# Mutations in an antibody Fv against a Haemophilus transcriptional regulator

The target is the anaerobic benzoate catabolism transcriptional regulator from Haemophilus.

Target sequence: MNNVKQSAHKQRYIFAKNMRKVRRWKDISQETLALTAGVSRTYIGEVERGERAVSIDIMGKIADTLEIELFELLKEEFDKNFL

Starting Fv, numbered sequentially along each chain: VH: EVQLVESGGGLIQPGGSLRLSCAASGLTLRYYFMHWVRQAPGKGLEWVSVLRTSGETYYADSVKGRFTISRNNSKNTLYLQMNSLRAEDTAIYYCARGHLHGLDSWGQGTLVTVSS VL: DIQMTQSPSSVSASVGDRVTITCRASQGINIAVAWYQQKPGKAPQLLIYANRILQSGVPPRFSGSGSGTDFTLTITSLQPEDFASYYCQQSTYSYAYTFGGGTKVEIK

Predicted starting complex, target first:
């Protein structure tokens, strides 16, 4: 029986959710983010869906491209602070 | 539409102080890295300072210790406090928004002239 | 700190010419290169960001290329409105930004 939950640490899903909010708020497509961060669009989609164990280096590239601090993307209360 | 409007330039004596303002509309300043860039008459562009979303600030060596970048979030306005001004600080000062590794929105600039 | 050495400092060209402007970084930079156009008396305008992506509204005769330390802006068929000054910029580290010295494109 395979009951292994594909749950990651909660920070994967926090980053995915916050990254998507900032990207959409700044009117950036997944394709544009991928091109400017130097990764594939498929990779960005997987990260935003919480389907990818993203490295800190790639998270840094995404944050740099979105011009927001990486720690902001890792905050559970991001919506309250960013609004 | 994003608009940036600089103000506060003028004629000042060496050693004096001046504060530049950059009023923003069509964007919320605290969500972007914001920059000051200057251009001396007849010269090229020189990066001056960046204010990051965290509030961290960085400066070109030529102005470090004399200039301070800041913002007022409630007024959506960026500032550049310039102290101990020198003749070589004479320039048009632009504010600009960072976006996707480029400065994609610029004001029209404000002239600062430092002379006796 | 990353220095950007831009060349040539000026070029004289005719309408229809191909113009190539280069920037050399003092150390390897990824795609964090931008190109700006500035006409006399005006603020600079972004042409290209992330090395090769055209800003909205920029004609396709402009292109960016290069990698590592060597980057190029190309205008494939110079138009009268392209006589201007051009600057490269690196932003590899989000705490130090460097412009190239500029290239003035003049009518021959």
């Amino acid at each position: 029986m395979n009951n292994v939950k594909q749950s990651a640490h909660k920070q994967r899903y926090i980053f995915a959710k916050n990254m998507r909010k900032v990207r959409r708020w700044k009117d950036i497509s997944q394709e544009t983010l991928a091109l400017t961060a130097g990764v594939s669009r498929t990779y960005i989609g997987e990260v935003e869906r919480g389907e990818r164990a993203v490295s800190i280096d790639i998270m840094g590239k995404i944050a740099d491209t979105l011009e927001i601090e990486l720690f902001e993307l890792l905050k559970e209360e991001f919506d309250k602070n960013f609004l | 539409e994003v608009q940036l409007v600089e103000s506060g330039g003028g004629l000042i004596q060496p050693g004096g102080s001046l504060r530049l303002s950059c009023a923003a509309s069509g964007l919320t300043l605290r969500y972007y890295f914001m920059h000051w860039v200057r251009q001396a008459p007849g010269k090229g562009l020189e990066w001056v300072s960046v204010l990051r979303t965290s509030g961290e600030t960085y400066y070109a060596d030529s102005v470090k210790g004399r200039f301070t970048i800041s913002r007022n979030n409630s007024k959506n306005t960026l500032y550049l406090q310039m102290n101990s001004l020198r003749a070589e600080d004479t320039a048009i000062y632009y504010c600009a928004r960072g976006h996707l590794h480029g400065l994609d929105s610029w004001g029209q600039g404000t002239l600062v002239t430092v002379s006796s | 700190d990353i220095q950007m050495t831009q060349s040539p400092s000026s070029v004289s060209a005719s309408v229809g010419d191909r113009v190539t402007i280069t920037c050399r970084a003092s150390q390897g930079i990824n795609i964090a290169v931008a190109w700006y156009q500035q006409k006399p008396g005006k603020a600079p305008q972004l042409l290209i960001y992330a090395n090769r992506i055209l800003q909205s509204g920029v004609p396709p005769r402009f292109s960016g290329s290069g990698s590592g330390t060597d980057f190029t802006l190309t205008i494939t068929s110079l138009q009268p409105e392209d006589f201007a000054s051009y600057y490269c910029q690196q932003s590899t580290y989000s705490y130090a930004y460097t412009f190239g010295g500029g290239t003035k494109v003049e009518i021959k």

All structures and outcomes here are computational predictions, and none has been measured in an experiment.

## Round 1: heavy T53S

Heavy T53, in CDR-H2, only grazes the target loop formed by E67, I68 and E69. Changing it to serine is predicted to leave binding about the same. Serine keeps the same marginal contacts, suggesting that the threonine methyl contributes little. The starting design remains the current lead.

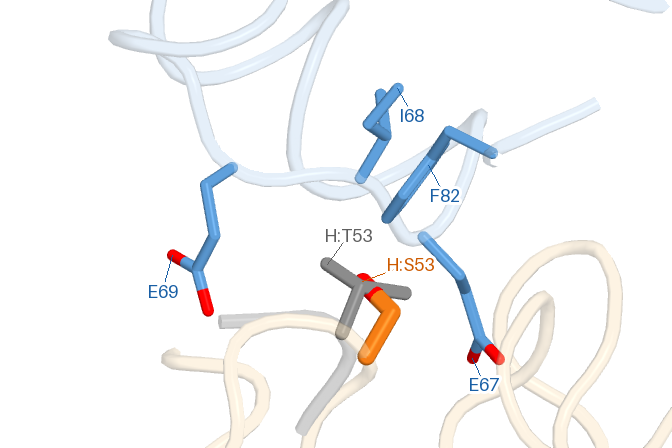
Heavy T53S beside target E67, I68, E69 and F82, with the old side chain gray, the new one orange and target residues blue. In every panel, a dashed line is a polar contact in that particular model; the discussion ignores those that don't recur across predictions.

## Round 2: heavy Y31S + light I53T

Heavy Y31, in CDR-H1, rests against target W25 and F82. It hydrogen bonds to the target backbone at F82 and L83 and, through its own backbone, to K26. Light I53, in CDR-L2, skims target L35 and T36.

Serine and threonine at these respective positions are computed to be neutral together and are not kept. Heavy S31 retains the W25 contact and the bonds to K26 and F82, while light T53 grazes T36. The aromatic ring at heavy 31 appears dispensable.

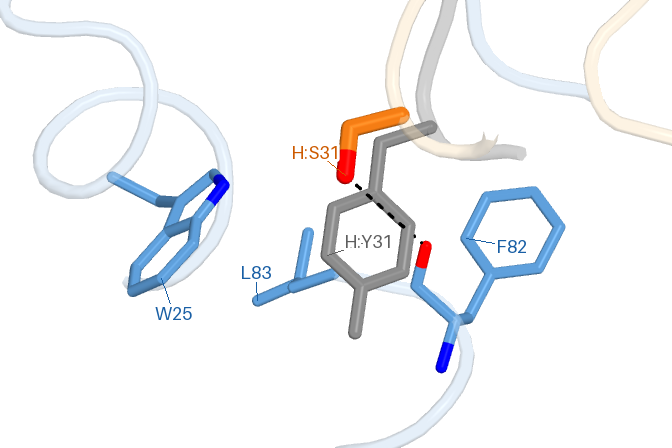
Heavy Y31S with target W25, F82 and L83.

## Round 3: heavy F33Y + light S94G

This round adds a hydroxyl to heavy F33, which lies against target E67 and I68, and removes the side chain of light S94, a CDR-L3 residue just within reach of target D64. The pair is predicted to improve binding and enters the current lead.

Heavy Y33 lies against E67, and light G94 has no consistent contact. Heavy H101 trades a hydrogen bond to target T65 for one to the D64 backbone. A ring with a hydroxyl plausibly suits this polar loop, but neither mutation can be credited alone.

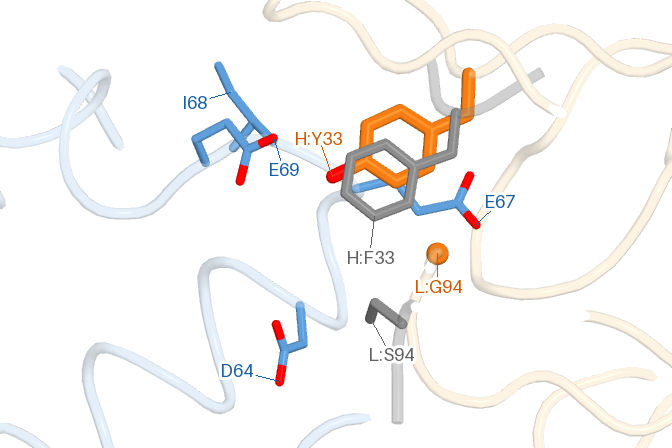
Heavy F33Y + light S94G with target D64, E67, I68 and E69.

## Round 4: heavy Y31R

Arginine replaces heavy Y31, which in the current lead contacts target W25, F82 and L83. The mutation is computed to be favorable and is carried forward.

Heavy R31 keeps the W25 contact and the backbone bond to K26, and bonds to the F82 backbone. Target E69 meanwhile gains packing from heavy Y33 and hydrogen bonds from heavy T53 and the heavy S54 backbone. Arginine forms no salt bridge, so the benefit may be indirect, arising from a better fit around E69.

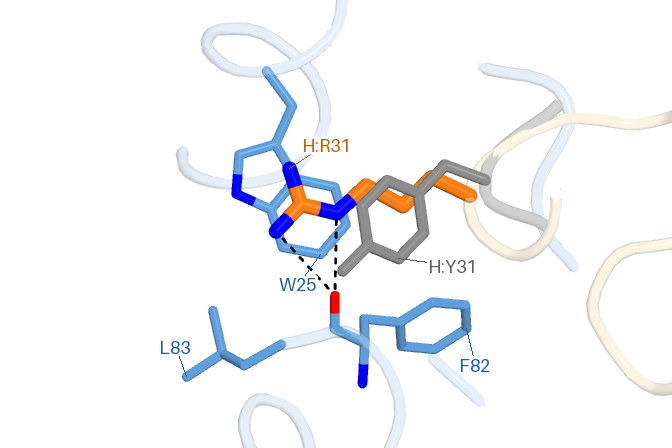
Heavy Y31R with target W25, F82 and L83.

## Round 5: heavy G98K + L100H

In CDR-H3, lysine replaces heavy G98, which scarcely reaches target E67, and histidine replaces heavy L100, which sits against target I28 and T65. Together they are predicted to impair binding severely and are discarded.

Heavy K98 forms a salt bridge with E67, and heavy H100 touches I28 and bonds through its backbone to E67. However, heavy H99 loses its I28 contact and heavy H101 its bond to the D64 backbone. A long side chain in place of glycine may distort the loop, or histidine may suit the nonpolar I28 less well than leucine does. The new salt bridge does not rescue the pair.

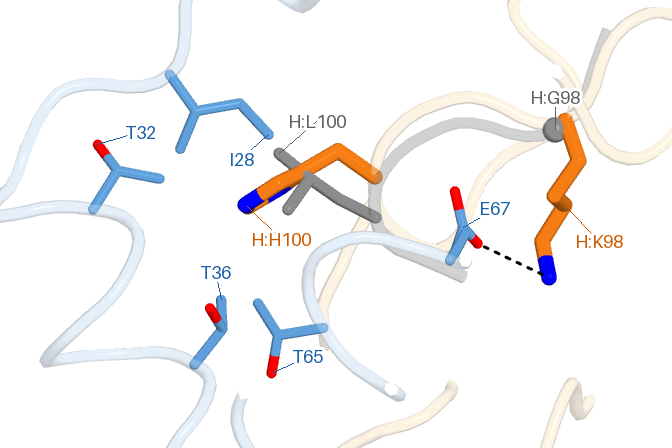
Heavy G98K + L100H with target I28, T32, T36, T65 and E67.

## Round 6: heavy T53L + light A32H

Heavy T53 now hydrogen bonds to target E69 and touches F82, whereas light A32, in CDR-L1, has no stable partner. Replacing them with leucine and histidine, respectively, is computed to be favorable, and both join the current lead.

Heavy L53 gives up the hydrogen bond and nestles against target I68 and F82. Light H32 brushes target T36, D64 and T65, heavy H101 gains a bond to D64, and light I31 gains contact with T36. Better coverage of the hydrophobic I68 and F82 is a likely contributor, although the light mutation may share the credit.

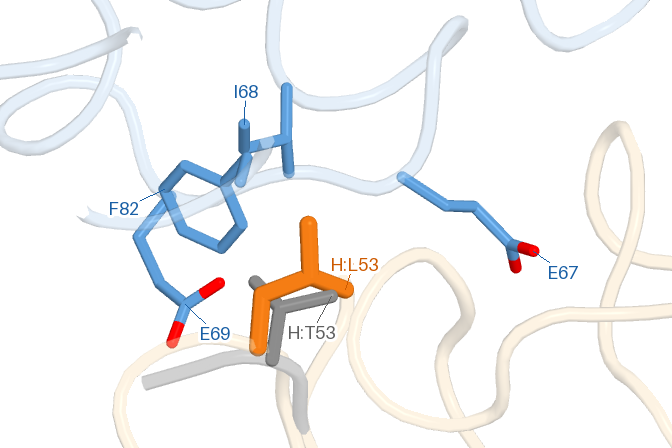
Heavy T53L with target E67, I68, E69 and F82.

## Round 7: heavy H101N

Heavy H101 leans on target D64, hydrogen bonds to its side chain and backbone, and makes a backbone bond to E67. With asparagine here, predicted binding is essentially unchanged, so histidine stays.

Heavy N101 preserves both backbone-mediated bonds and adds a bond to E67, while heavy L100 loses target T65 and light I31 loses T36. The new polar contact may offset these losses.

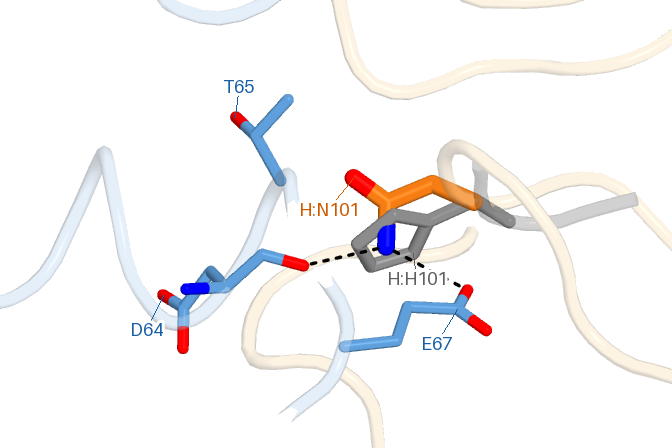
Heavy H101N with target D64, T65 and E67.

## Round 8: light I31V

Light I31 touches T36 on a target helix. Shortening it to valine is computed to be neutral, and the current lead stands. Light V31 makes no lasting contact, which suggests that this peripheral packing is worth little.

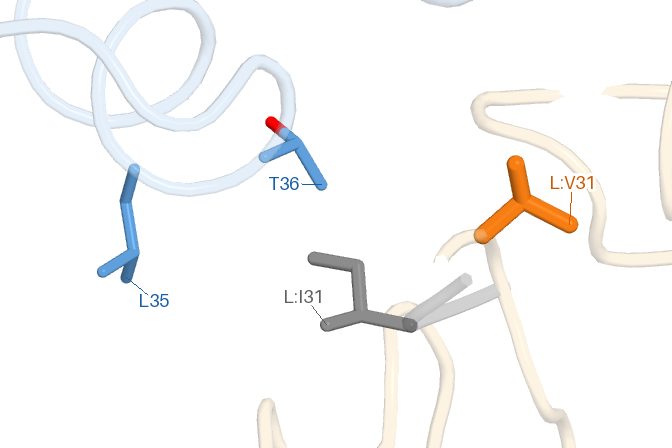
Light I31V with target L35 and T36.

## Round 9: heavy Y33H + light G94R

In the current lead, heavy Y33 spans target E67, I68 and E69, hydrogen bonding to the backbone of the latter two and to the E69 side chain. Light G94 lies at the fringe of target D64. Introducing histidine and arginine, respectively, is computed to be strongly unfavorable, and neither is kept.

Heavy H33 reaches only E67, touching it and bonding to its backbone, and light R94 finds no steady partner. Heavy R52 loses its packing against E69, and heavy R30 shifts from target N81 and F82 to L83. The shorter ring probably cannot span the loop, though a cost from arginine cannot be excluded.

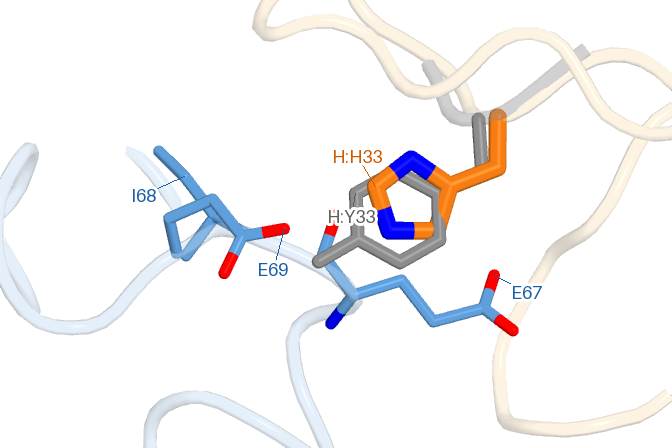
Heavy Y33H with target E67, I68 and E69.

## Round 10: heavy R30N + light I53L

Heavy R30 bonds to the target backbone at N81 and lies against F82, while light I53 contacts target L35. Their replacement by asparagine and leucine has no appreciable predicted effect and is not adopted.

Heavy N30 only skims N81 and F82, and light L53 only skims L35 and T36. Heavy L53 gains a backbone bond to target E69. The weakened contacts appear to be minor or readily compensated.

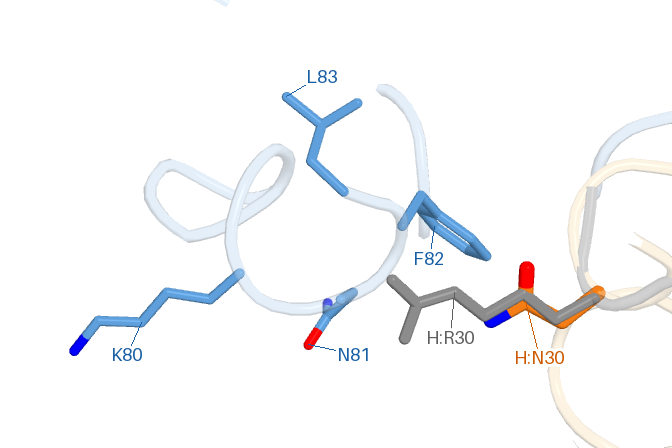
Heavy R30N with target K80, N81, F82 and L83.

## Round 11: heavy Y33L

Heavy Y33, with its packing and hydrogen bonds across target E67 to E69, becomes leucine. This single mutation is predicted to impair binding greatly, so tyrosine remains.

Heavy L33 contacts only E67. A new salt bridge from heavy R52 to E69 and a backbone bond from heavy L100 to E67 do not make up the difference. This result isolates heavy 33 and suggests that hydrophobic bulk cannot replace the reach and hydroxyl of tyrosine.

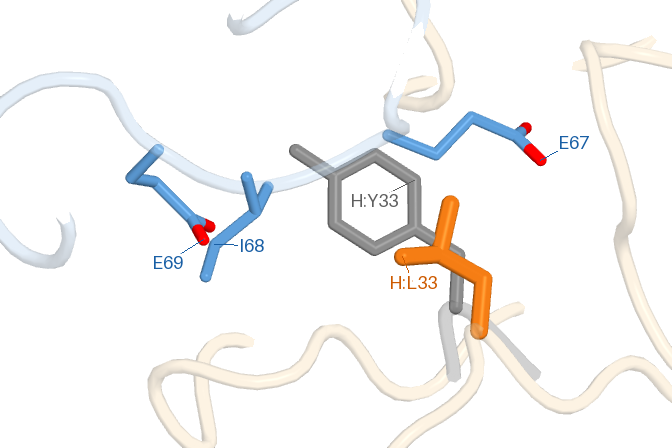
Heavy Y33L with target E67, I68 and E69.

## Round 12: light Y93F + G94E

Light Y93 and G94 both make glancing contact with target D64. Changing them to phenylalanine and glutamate is computed to be neutral, leaving the current lead in place. Light F93 still grazes D64, while light E94 has no persistent contact, which may explain why its negative charge is tolerated.

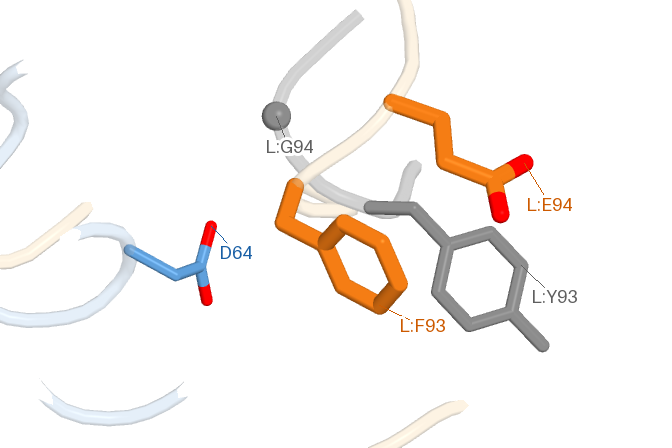
Light Y93F + G94E with target D64.

## Round 13: heavy Y33D + L53I

Aspartate replaces heavy Y33 on the target's E67 to E69 loop, and isoleucine replaces heavy L53 against I68 and F82. The combination is computed to be highly unfavorable and is dropped.

Heavy D33 puts a negative charge close to E67, and the binder shifts. Heavy I53 now meets target K26, while heavy R30 and R31 lose their hold on the N81 and F82 segment. Charge repulsion and loss of the tyrosine network are the likely causes, although this pair alone cannot separate the two mutations.

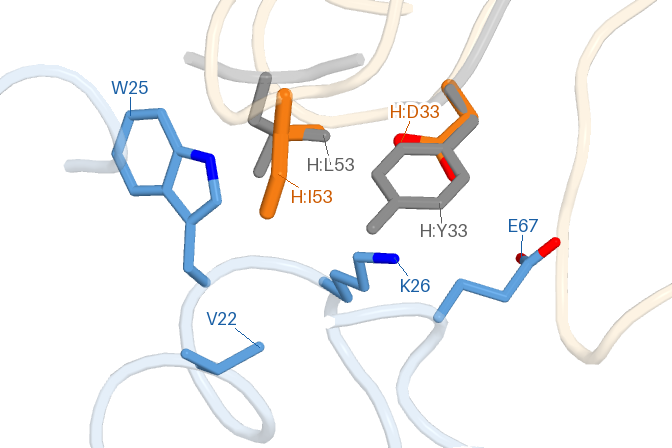
Heavy Y33D + L53I, with the old binder laid onto the new pose, beside target V22, W25, K26 and E67.

## Round 14: heavy Y33S + light Y97M

Heavy Y33, which covers target E67 to E69, becomes serine, and light Y97, which hydrogen bonds to E67 from CDR-L3, becomes methionine. The two mutations are predicted to impair binding sharply and are set aside.

Heavy S33 hardly reaches E67, and light M97 has no stable contact. Heavy S54 loses its backbone bond to E69 and its contact with target F71, while heavy R52 exchanges packing on E69 for a salt bridge. Serine's hydroxyl probably sits too near the backbone to stand in for tyrosine's, and the lost light-chain bond may add to the cost.

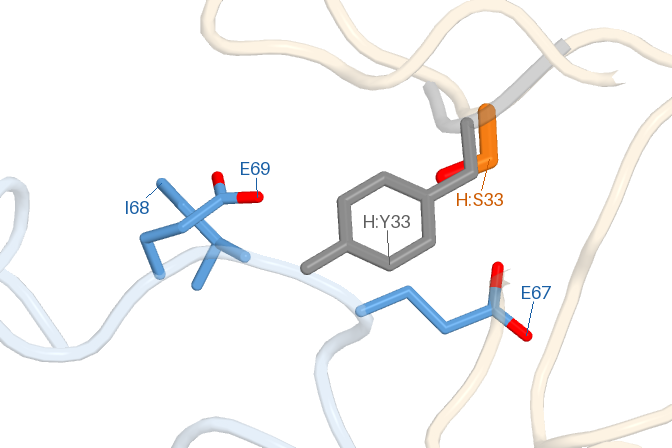
Heavy Y33S with target E67, I68 and E69.

## Round 15: heavy L53I

Heavy L53, seated against target I68 and F82, now changes to isoleucine alone. Predicted binding stays about level, and leucine is retained.

Heavy I53 holds both contacts, and heavy L100 gains a backbone bond to target E67. Either isomer seems to fit this nonpolar patch, which points to heavy Y33D as the main liability in round 13.

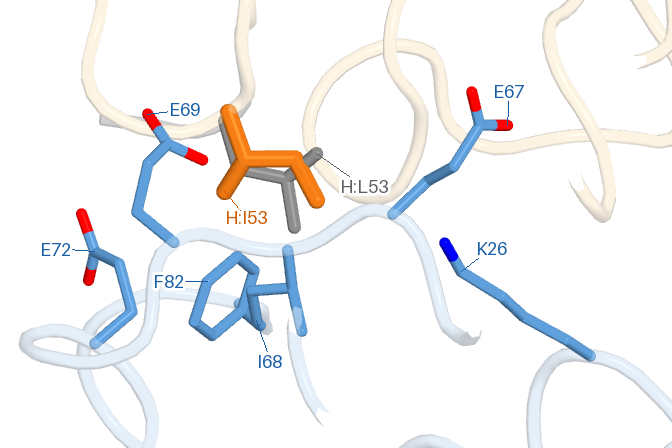
Heavy L53I with target K26, E67, I68, E69, E72 and F82.

## Round 16: heavy E56D

Heavy E56, in CDR-H2, places a negative charge near target E69. Shortening it to aspartate is computed to make little difference and is not carried forward. The like charges remain close, so any repulsion presumably persists. Heavy Y33 loses its bond to the E69 side chain, suggesting that this particular bond is not essential.

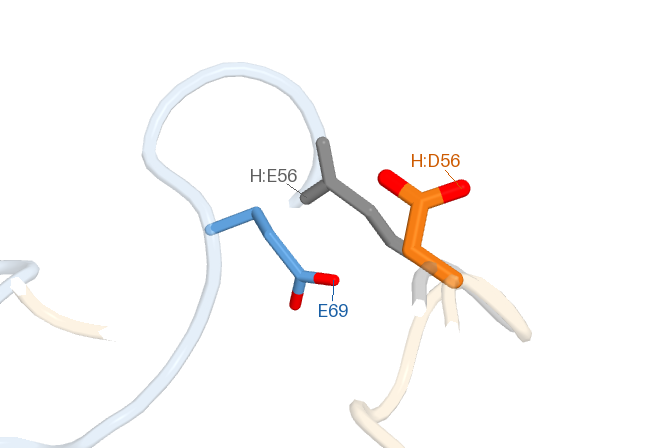
Heavy E56D with target E69.

## Round 17: light I53L + G94S

Light I53 contacts target L35, and light G94 borders target D64. Substituting leucine and serine is predicted neither to improve nor to impair binding, so the current lead is unchanged. Light L53 only brushes T36 and light S94 has no steady contact, consistent with minor roles for both positions.

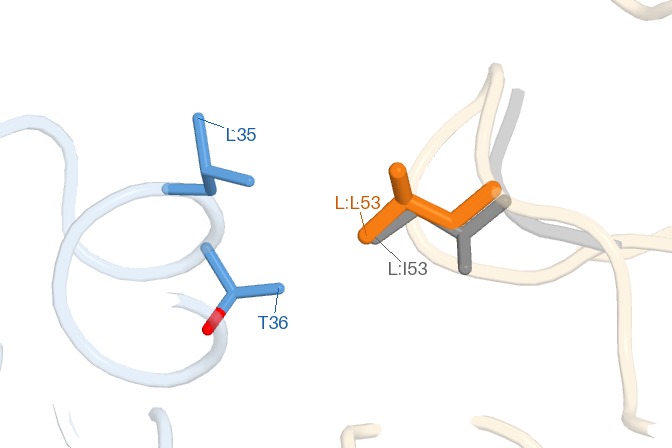
Light I53L with target L35 and T36.

## Heavy Y31R + F33Y + T53L with light A32H + S94G

The best design is the lead established in round 6, whose accumulated mutations are predicted to improve binding greatly over the start. Its interface is modelled with confidence.

Final sequence: VH: EVQLVESGGGLIQPGGSLRLSCAASGLTLRRYYMHWVRQAPGKGLEWVSVLRLSGETYYADSVKGRFTISRNNSKNTLYLQMNSLRAEDTAIYYCARGHLHGLDSWGQGTLVTVSS VL: DIQMTQSPSSVSASVGDRVTITCRASQGINIHVAWYQQKPGKAPQLLIYANRILQSGVPPRFSGSGSGTDFTLTITSLQPEDFASYYCQQSTYGYAYTFGGGTKVEIK

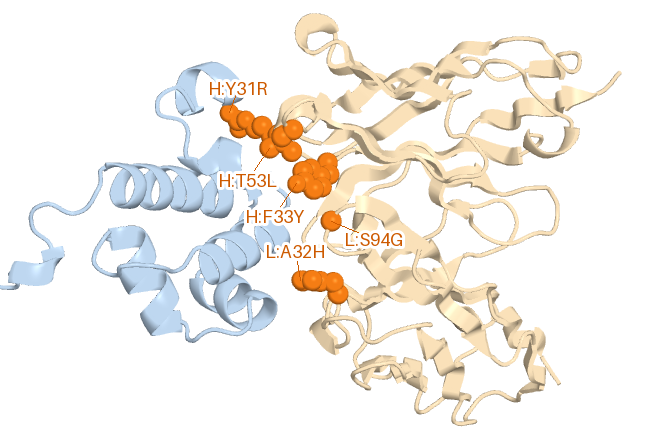
The final complex, with the target pale blue, the binder pale orange and side chains that differ from the start as orange spheres.

The predictions favor a binder centered on the target's E67 to E69 loop. Tyrosine at heavy 33 is the clearest preference, with its ring across the loop and hydrogen bonds to the loop's backbone. Heavy S54 and light Y97 supply further polar contacts, though neither is tested alone. Heavy 53 suits leucine or isoleucine against target I68 and F82, and heavy 31 favors arginine beside target W25. In CDR-H3, the predictions support keeping heavy G98 and L100 together, with a hydrogen-bonding histidine or asparagine at heavy 101.

Heavy 30 and 56 and light 31, 53 and 93 tolerate the substitutions tried, without predicted gain. The changes to avoid are shorter, aliphatic or acidic side chains at heavy 33 and the heavy G98K + L100H pair. Although the target loop is acidic, every variant that gains a salt bridge to it also loses other contacts and is computed to be strongly unfavorable. The predictions therefore favor preserving close packing and backbone hydrogen bonds over trading them for charge pairs.